The target is the citrate lyase acyl carrier protein of Lactiplantibacillus plantarum.

Target sequence: MEIKTTAVAGTLESSDIQIMLMAGDNGIQIDLESDVIKQFGAQIKHVITTTLQQLNIDNVKVRAVDKGALDCVIKARTITAAQRALETTTPAWEVL

Starting minibinder sequence: GKSVLELLREALDEIRKARGVNVEAFQLDENAFAVLVLDDDGDPLLIQRFDASKYSSKRAVARAASRYVKAFLERYRERRRELLR

Co-folded model of the target and the binder:
């Protein structure tokens, strides 16, 4: 599936992550900003990538700003951004 | 008797009242339910699926959901304390 619009979910508050999804044509490309990028950057990217793949989004550019979010929060914000970008509420609930 | 959704909502309502957090439950299909914790803007901070067919009773799935949300809230608050130091 391809996204229909640029969309955002999440905040820049402590323990949160802000996820922006933008149109892309070369797989899932993630630009991640995090104070813990060396220790947890791969894990954060893995959660985002896996979540998008489960939603059948194969091409997208992601800008993520992490403020220490738990993996489950990263997943929830990614699902919400994807729902907004696909202009639907249905796929995210059903793929959980 | 009460449905799974009613029991879920009762258990989550106790958390909402006790801790001042917005929690909701939705039925996804015959045996599948979503439990949400919402942030102050009404956006999902947690989305978790529960399959009632994997539990011994309606009350067992409601108790599992309640424990999950309580555990999440504790981890979330601990993470915030760690990051705000």
């Amino acid at each position: 599936m391809e996204i229909k619009t640029t969309a955002v979910a999440g905040t820049l508050e402590s323990s949160d992550i802000q996820i922006m999804l933008m149109a892309g044509d070369n797989g899932i490309q993630i630009d991640l900003e995090s104070d813990v990028i060396k220790q947890f950057g791969a894990q954060i990217k893995h959660v985002i990538t896996t979540t998008l793949q489960q939603l059948n989004i194969d091409n997208v550019k992601v800008r993520a700003v992490d403020k220490g979010a738990l993996d489950c929060v990263i997943k929830a914000r990614t699902i919400t951004a994807a729902q907004r970008a696909l202009e639907t509420t249905t796929p995210a609930w059903e793929v959980l | 008797g009460k449905s799974v959704l009613e029991l879920l909502r009762e258990a989550l309502d106790e958390i909402r009242k006790a801790r001042g957090v917005n929690v909701e439950a939705f039925q996804l299909d015959e045996n599948a339910f979503a439990v949400l914790v919402l942030d102050d803007d009404g956006d999902p901070l947690l989305i978790q699926r529960f399959d009632a067919s994997k539990y011994s009773s309606k009350r067992a799935v409601a108790r599992a959901a309640s424990r999950y949300v309580k555990a999440f809230l504790e981890r979330y608050r601990e993470r915030r304390r760690e990051l705000l130091r």

Nothing here rests on measured binding: every structure and every effect is predicted.

How does L46E+R75N, in the binder's third strand and second helix, compare with the starting design?

Prediction: It ranks far worse, so the starting design remains the template, the best design so far. E46 still meets target C72, but puts a charge where leucine offered a nonpolar surface, a likely cost. The shorter N75 only grazes target L70, against which the arginine rested.

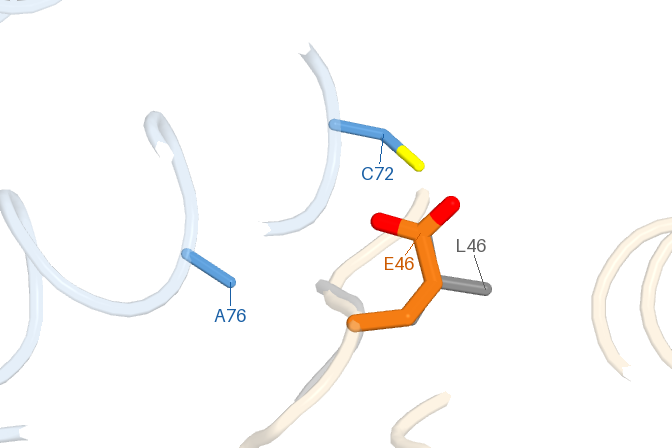
Binder change L46E beside target C72 and A76, with the old side chain gray, the new one orange and target residues blue. These views use one predicted model apiece and draw its polar contacts as dashes; the text goes by what most predictions agree on, which may be fewer bonds.

What does L45V+R79T do in the same strand and helix?

Prediction: It is computed to be highly unfavorable and is dropped. V45 only skims target V73, which leucine contacted. R79 lay against target S15 and L70 and hydrogen-bonded to the target's G68 backbone; threonine seems too short for that role. Binder R80 also loses its bond to the target's S14 backbone.

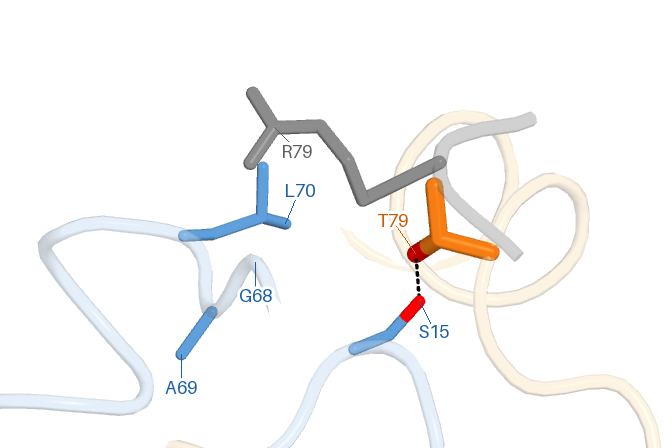
R79T with target S15, G68, A69 and L70.

How does the candidate L45R+L83F fare?

Prediction: It is far inferior by the score, and the template stays. No reliable binding pose emerges. Charge near target V73, or a bulky ring where binder L83 met target S15 and G68, could be responsible.

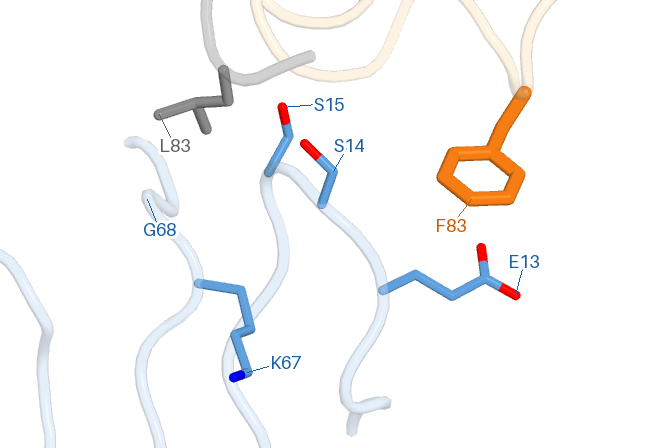
L83F laid onto the template's pose, near target S14, S15 and G68.

What follows from L28K+Y68R, in the first strand and second helix?

Prediction: The candidate ranks better and becomes the template. L28 touched target W93; K28 keeps that contact, reaches target E94 and hydrogen-bonds to its backbone. Lysine suits such a site, with a nonpolar stem for the ring and a donor at its tip. R68 brushes target C72, whereas tyrosine had no lasting contact. Binder R49 also gains a bond to the target's L96 backbone, though L45 and L84 lose contacts. Neither change is tested alone, so they share the credit.

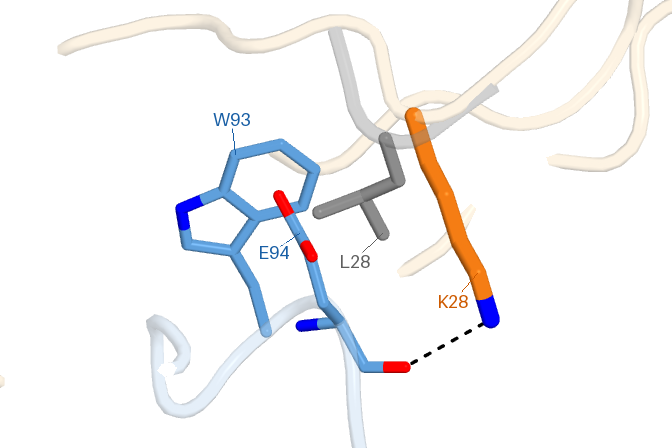
L28K with target W93 and E94.

What happens with K28M+R49L, in the first and third strands?

Prediction: The pair is predicted to weaken binding greatly and is discarded. The complex cannot be modelled with confidence. Neither new side chain can donate a hydrogen bond, as the old ones did to the backbone of target E94 and L96, which may explain the loss.

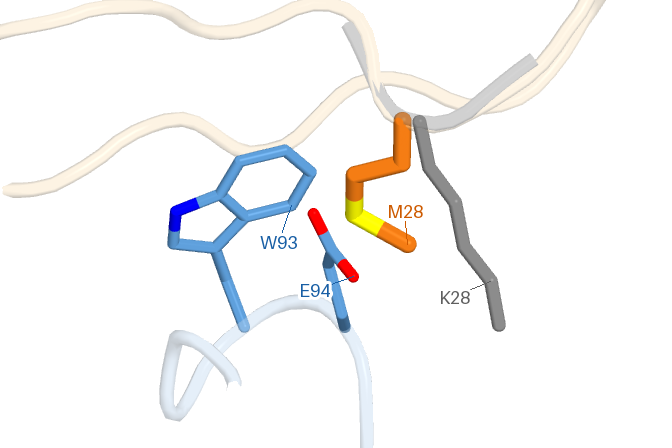
K28M laid onto the template's pose, beside target W93 and E94.

Where does D39K+L45F, in a loop and the third strand, stand?

Prediction: It ranks about level with the template, which is kept. Reversing the charge at binder position 39 trades a salt bridge with target R77 for one with target E13. Binder D41 takes over the pairing with R77, perhaps compensating. F45 restores contact with target V73, while binder P44 loses its backbone bond to target R77.

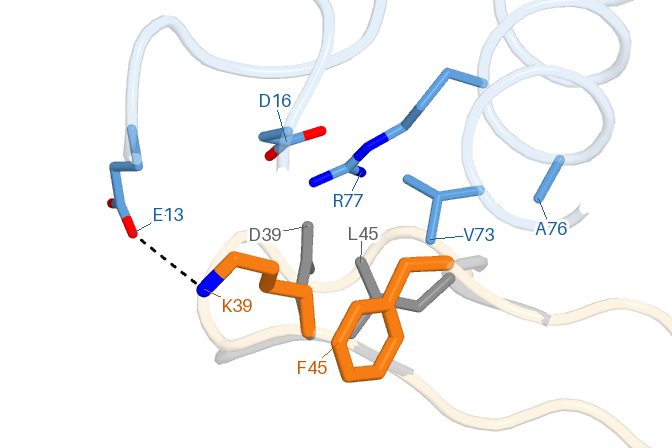
L45F and D39K with target E13, V73 and R77.

How does L45I+R75E compare?

Prediction: The score is essentially unchanged, and so is the template. I45, like the leucine, sits only loosely against the target helix around V73. E75 lies against target L70 as arginine did, suggesting that this contact needs no positive charge.

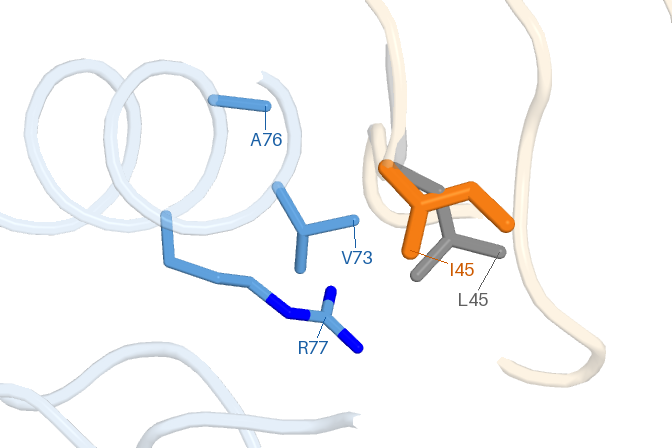
L45I with target V73, A76 and R77.

What is the effect of Y76W+R80K, both in the second helix?

Prediction: This candidate is superior by the score and is carried forward as the template. Y76 contacted target S15 and V73. W76 instead hydrogen-bonds to target S15 and leans on target L70, a fitting job for a broad ring with an NH donor. K80 bonds to target S15 but gives up the arginine's bond to the target's S14 backbone. The separate contributions are unknown.

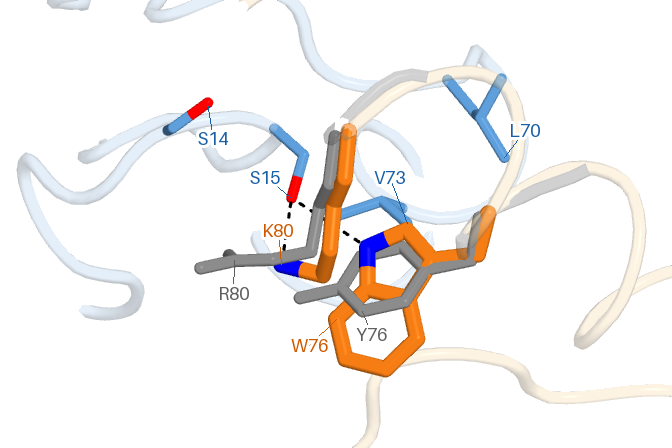
Y76W and R80K with target S14, S15, L70 and V73.

What comes of F26W+P44R, in the first strand and a loop?

Prediction: It is computed to be unfavorable and is set aside. W26 still contacts target W93, and R44 keeps the backbone bond to target R77 while adding a bond to target Q83. However, binder K28 loses its hold on target E94, and binder L36 leaves target W93. The larger ring may disturb its neighbors, or the loop may miss proline's rigidity.

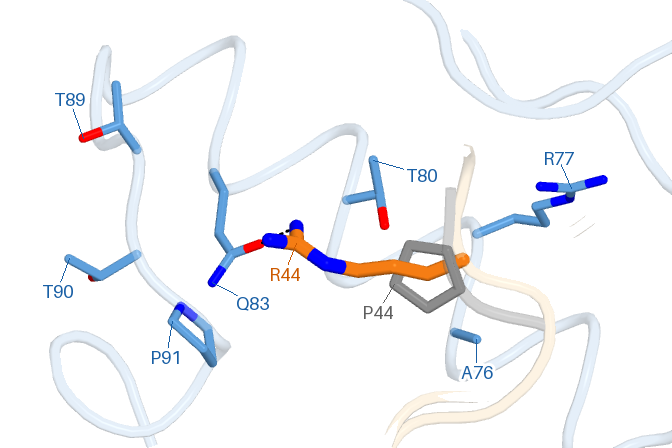
P44R with target R77, T80 and Q83.

How does F26L+R79F rank?

Prediction: Far worse, so the template holds. L26 retains contact with target W93, though binder L36 loses it. F79 stays against target L70 but cannot bond to the target's G68 backbone, and binder W76 loses its contacts with target S15 and L70. As with threonine, the missing long donor at position 79 is a plausible cause.

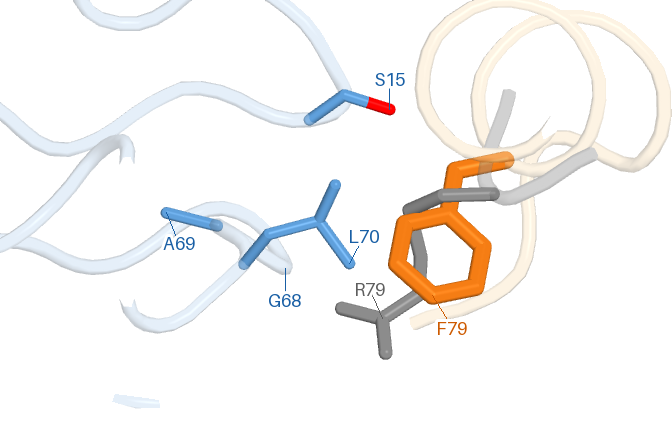
R79F with target S15, G68, A69 and L70.

What does D43W+R49Y, in a loop and the third strand, bring?

Prediction: Binding is predicted to weaken sharply, and the pair is not adopted. No dependable pose is found. Tryptophan cannot replace the salt bridge from D43 to target R84, and tyrosine may fit poorly where the flexible arginine bonded to L96, the target's last residue.

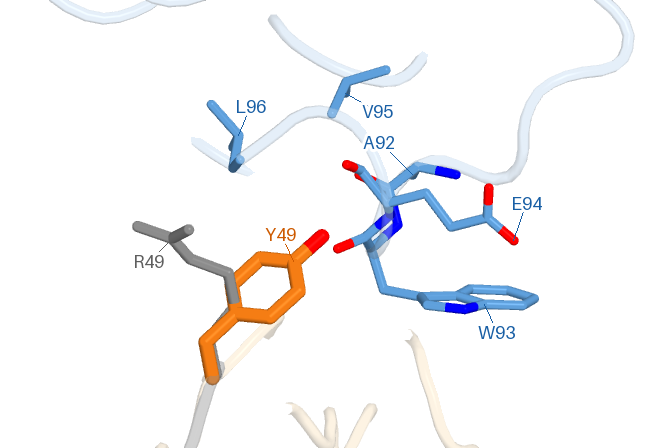
R49Y laid onto the template's pose, near target W93, E94 and L96.

How does the candidate F26K+R75E do?

Prediction: It is computed to be roughly neutral, leaving the template in place. K26 contacts target W93 as phenylalanine did, so a ring appears dispensable there. E75 now only brushes target L70, and binder L36 slips off target W93, with no evident net cost.

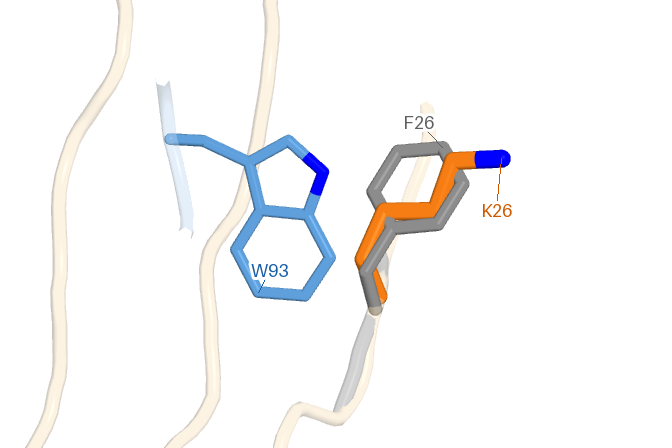
F26K with target W93.

What about L36V+R75M, in the second strand and second helix?

Prediction: The pair is inferior by the score and is left behind. The shorter V36 hardly reaches target W93, M75 preserves the contact with target L70, and binder K80 loses its bond to target S15. The previous candidate tolerated a similar loss at position 36, so that alone is an incomplete explanation.

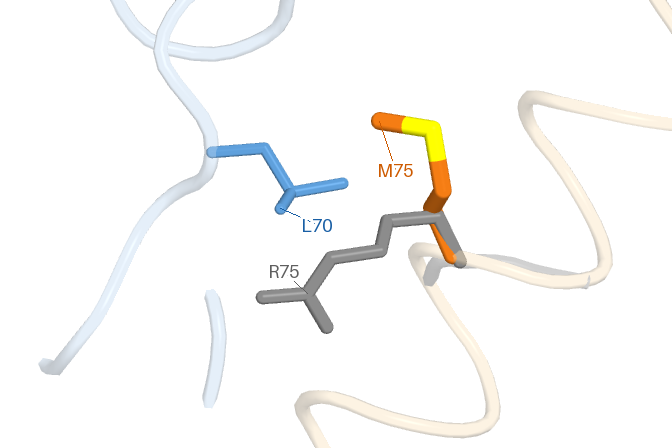
R75M with target L70.

Where does R49K+R68I land?

Prediction: It ranks about the same, and the template is retained. K49 reproduces the arginine's contact and backbone bond with target L96, consistent with a need for a long, positive donor there. I68 gives up a marginal contact with target C72.

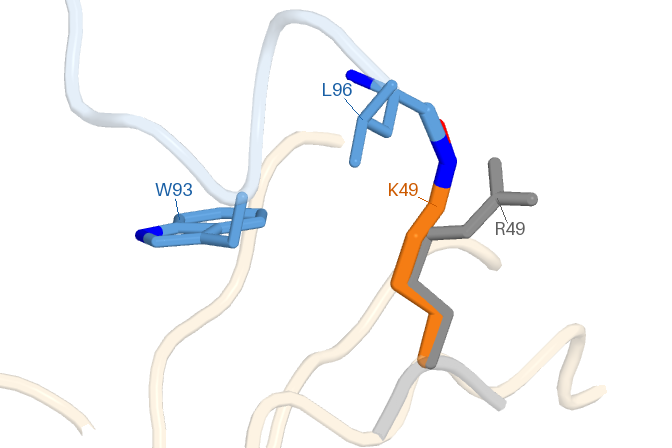
R49K with target W93 and L96.

What results from R68L+R75H, both in the second helix?

Prediction: The result is far inferior by the score, and neither change is kept. L68 makes no stable target contact, H75 only grazes target L70, and binder K80 loses its bond to target S15. Similar losses at positions 68 and 75 were tolerated before, so the contacts do not account well for so large a drop.

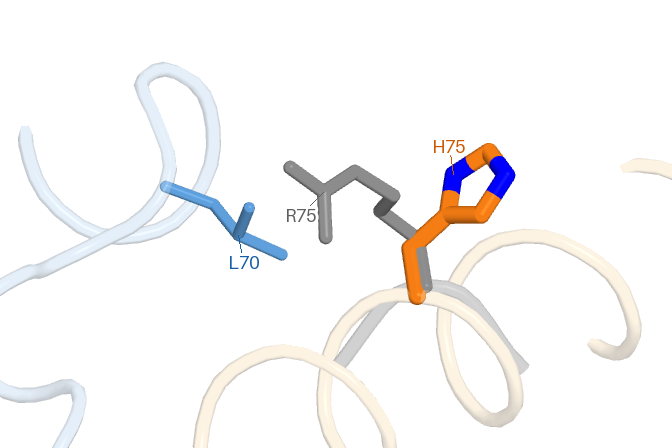
R75H with target L70.

How does I47F+F72M, in the third strand and second helix, perform?

Prediction: It is computed to be strongly unfavorable and is discarded. F72 covered target L70, C72 and V73, while M72 holds none of them consistently. F47 keeps target A76 and I79 but exchanges target W93 for L96. Binder A34 and K28 also lose their contacts, suggesting that the nonpolar center of the interface fits less well.

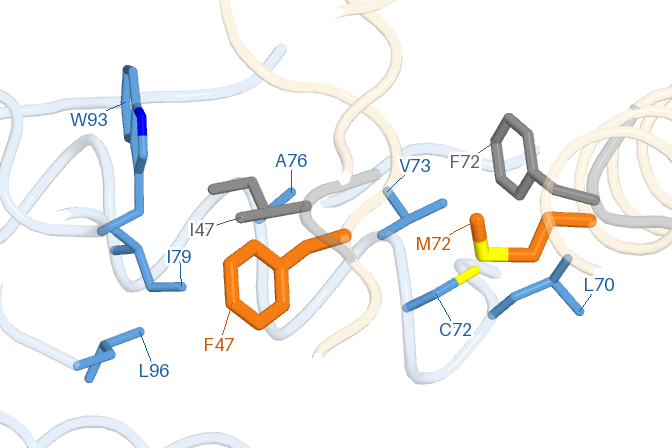
I47F and F72M with target L70, C72, V73, A76, I79, W93 and L96.

What does R75F+K80R do in the second helix?

Prediction: It ranks worse, and the template stands. F75 makes only glancing contact with target L70, less than the arginine did. R80 bonds to target S15 and regains the target's S14 backbone, so added hydrogen bonds do not guarantee a better rank. The contacts leave the cause unclear.

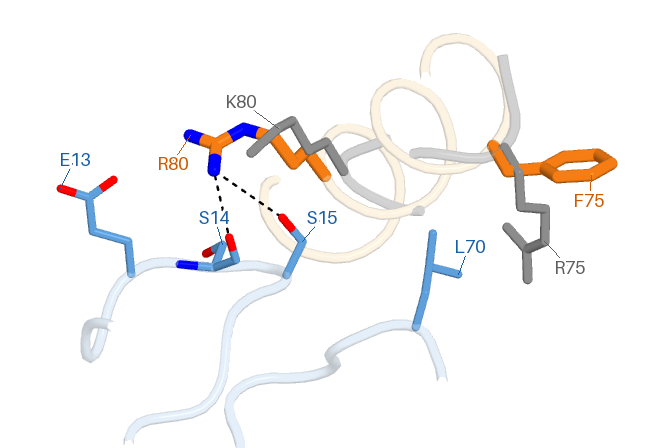
K80R and R75F with target S14, S15 and L70.

How does K28Q+K80N compare with the template?

Prediction: It is predicted to weaken binding severely and is dropped. No trustworthy pose is obtained. Both amides can donate hydrogen bonds, but they lack the charge and length of the lysines, which may matter for engaging target E94 and S15.

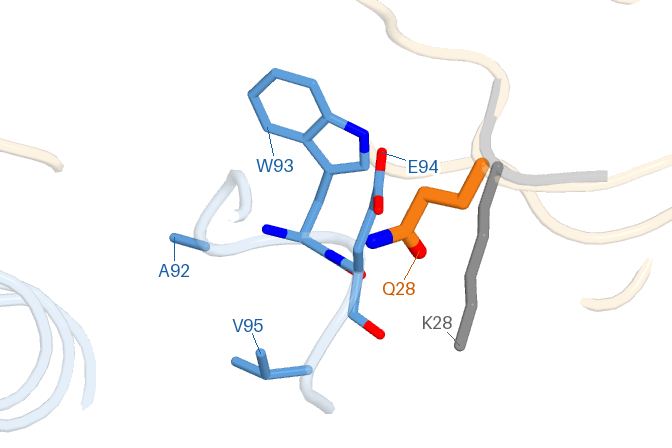
K28Q laid onto the template's pose, near target W93 and E94.

What is the effect of F26V+F72L?

Prediction: The candidate ranks far worse and is not adopted. V26 still meets target W93, but L72 only skims target C72, abandoning the rest of the patch that phenylalanine covered. Binder I47 loses target I79, W76 loses target L70, and K80 loses its bond to target S15. Together with the methionine result, this suggests that binder position 72 needs its ring.

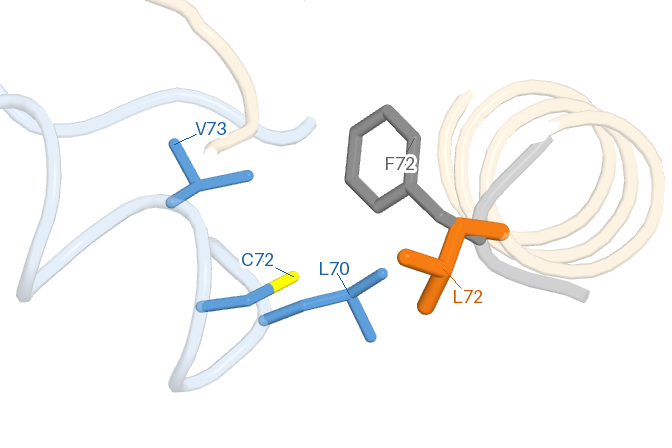
F72L with target L70, C72 and V73.

The best design overall carries L28K+Y68R+Y76W+R80K. It ranks far better than the start, and its interface is predicted with confidence.

Final sequence: GKSVLELLREALDEIRKARGVNVEAFQKDENAFAVLVLDDDGDPLLIQRFDASKYSSKRAVARAASRRVKAFLERWRERKRELLR

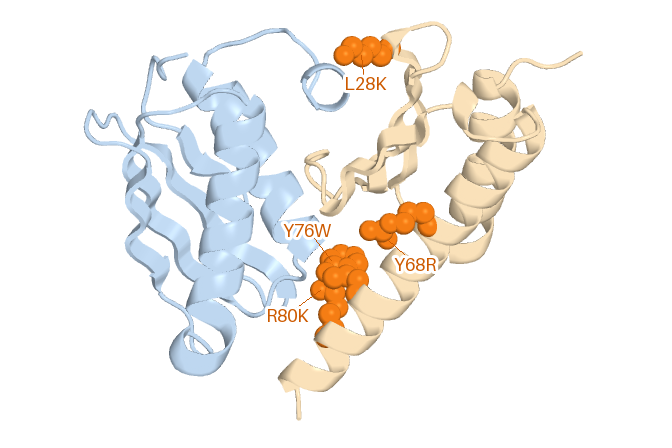
The whole final complex, with the target pale blue, the binder pale orange and the side chains that differ from the start as orange spheres.

The predictions favor a nonpolar center: binder F72 over target L70, C72 and V73, L46 against target C72, and I47 against target A76, I79 and W93. Binder F26, A34 and L36 also meet target W93, although lysine is tolerated at position 26.

Around this center they favor long, positive donors that reach the target's backbone: binder K28 for E94, R49 or K49 for L96, and R79 for G68. Binder W76 and K80 hydrogen-bond to target S15, while acidic loop residues D39 and D43 pair with target R77 and R84.

Binder positions 39, 45, 68 and 75 accept some substitutions, but only in the combinations tried. Because all changes came in pairs, the cautions are inferences: avoid charge at binder position 46, extra bulk at 47, loss of the ring at 72, and short or uncharged replacements at 28, 49, 79 and 80.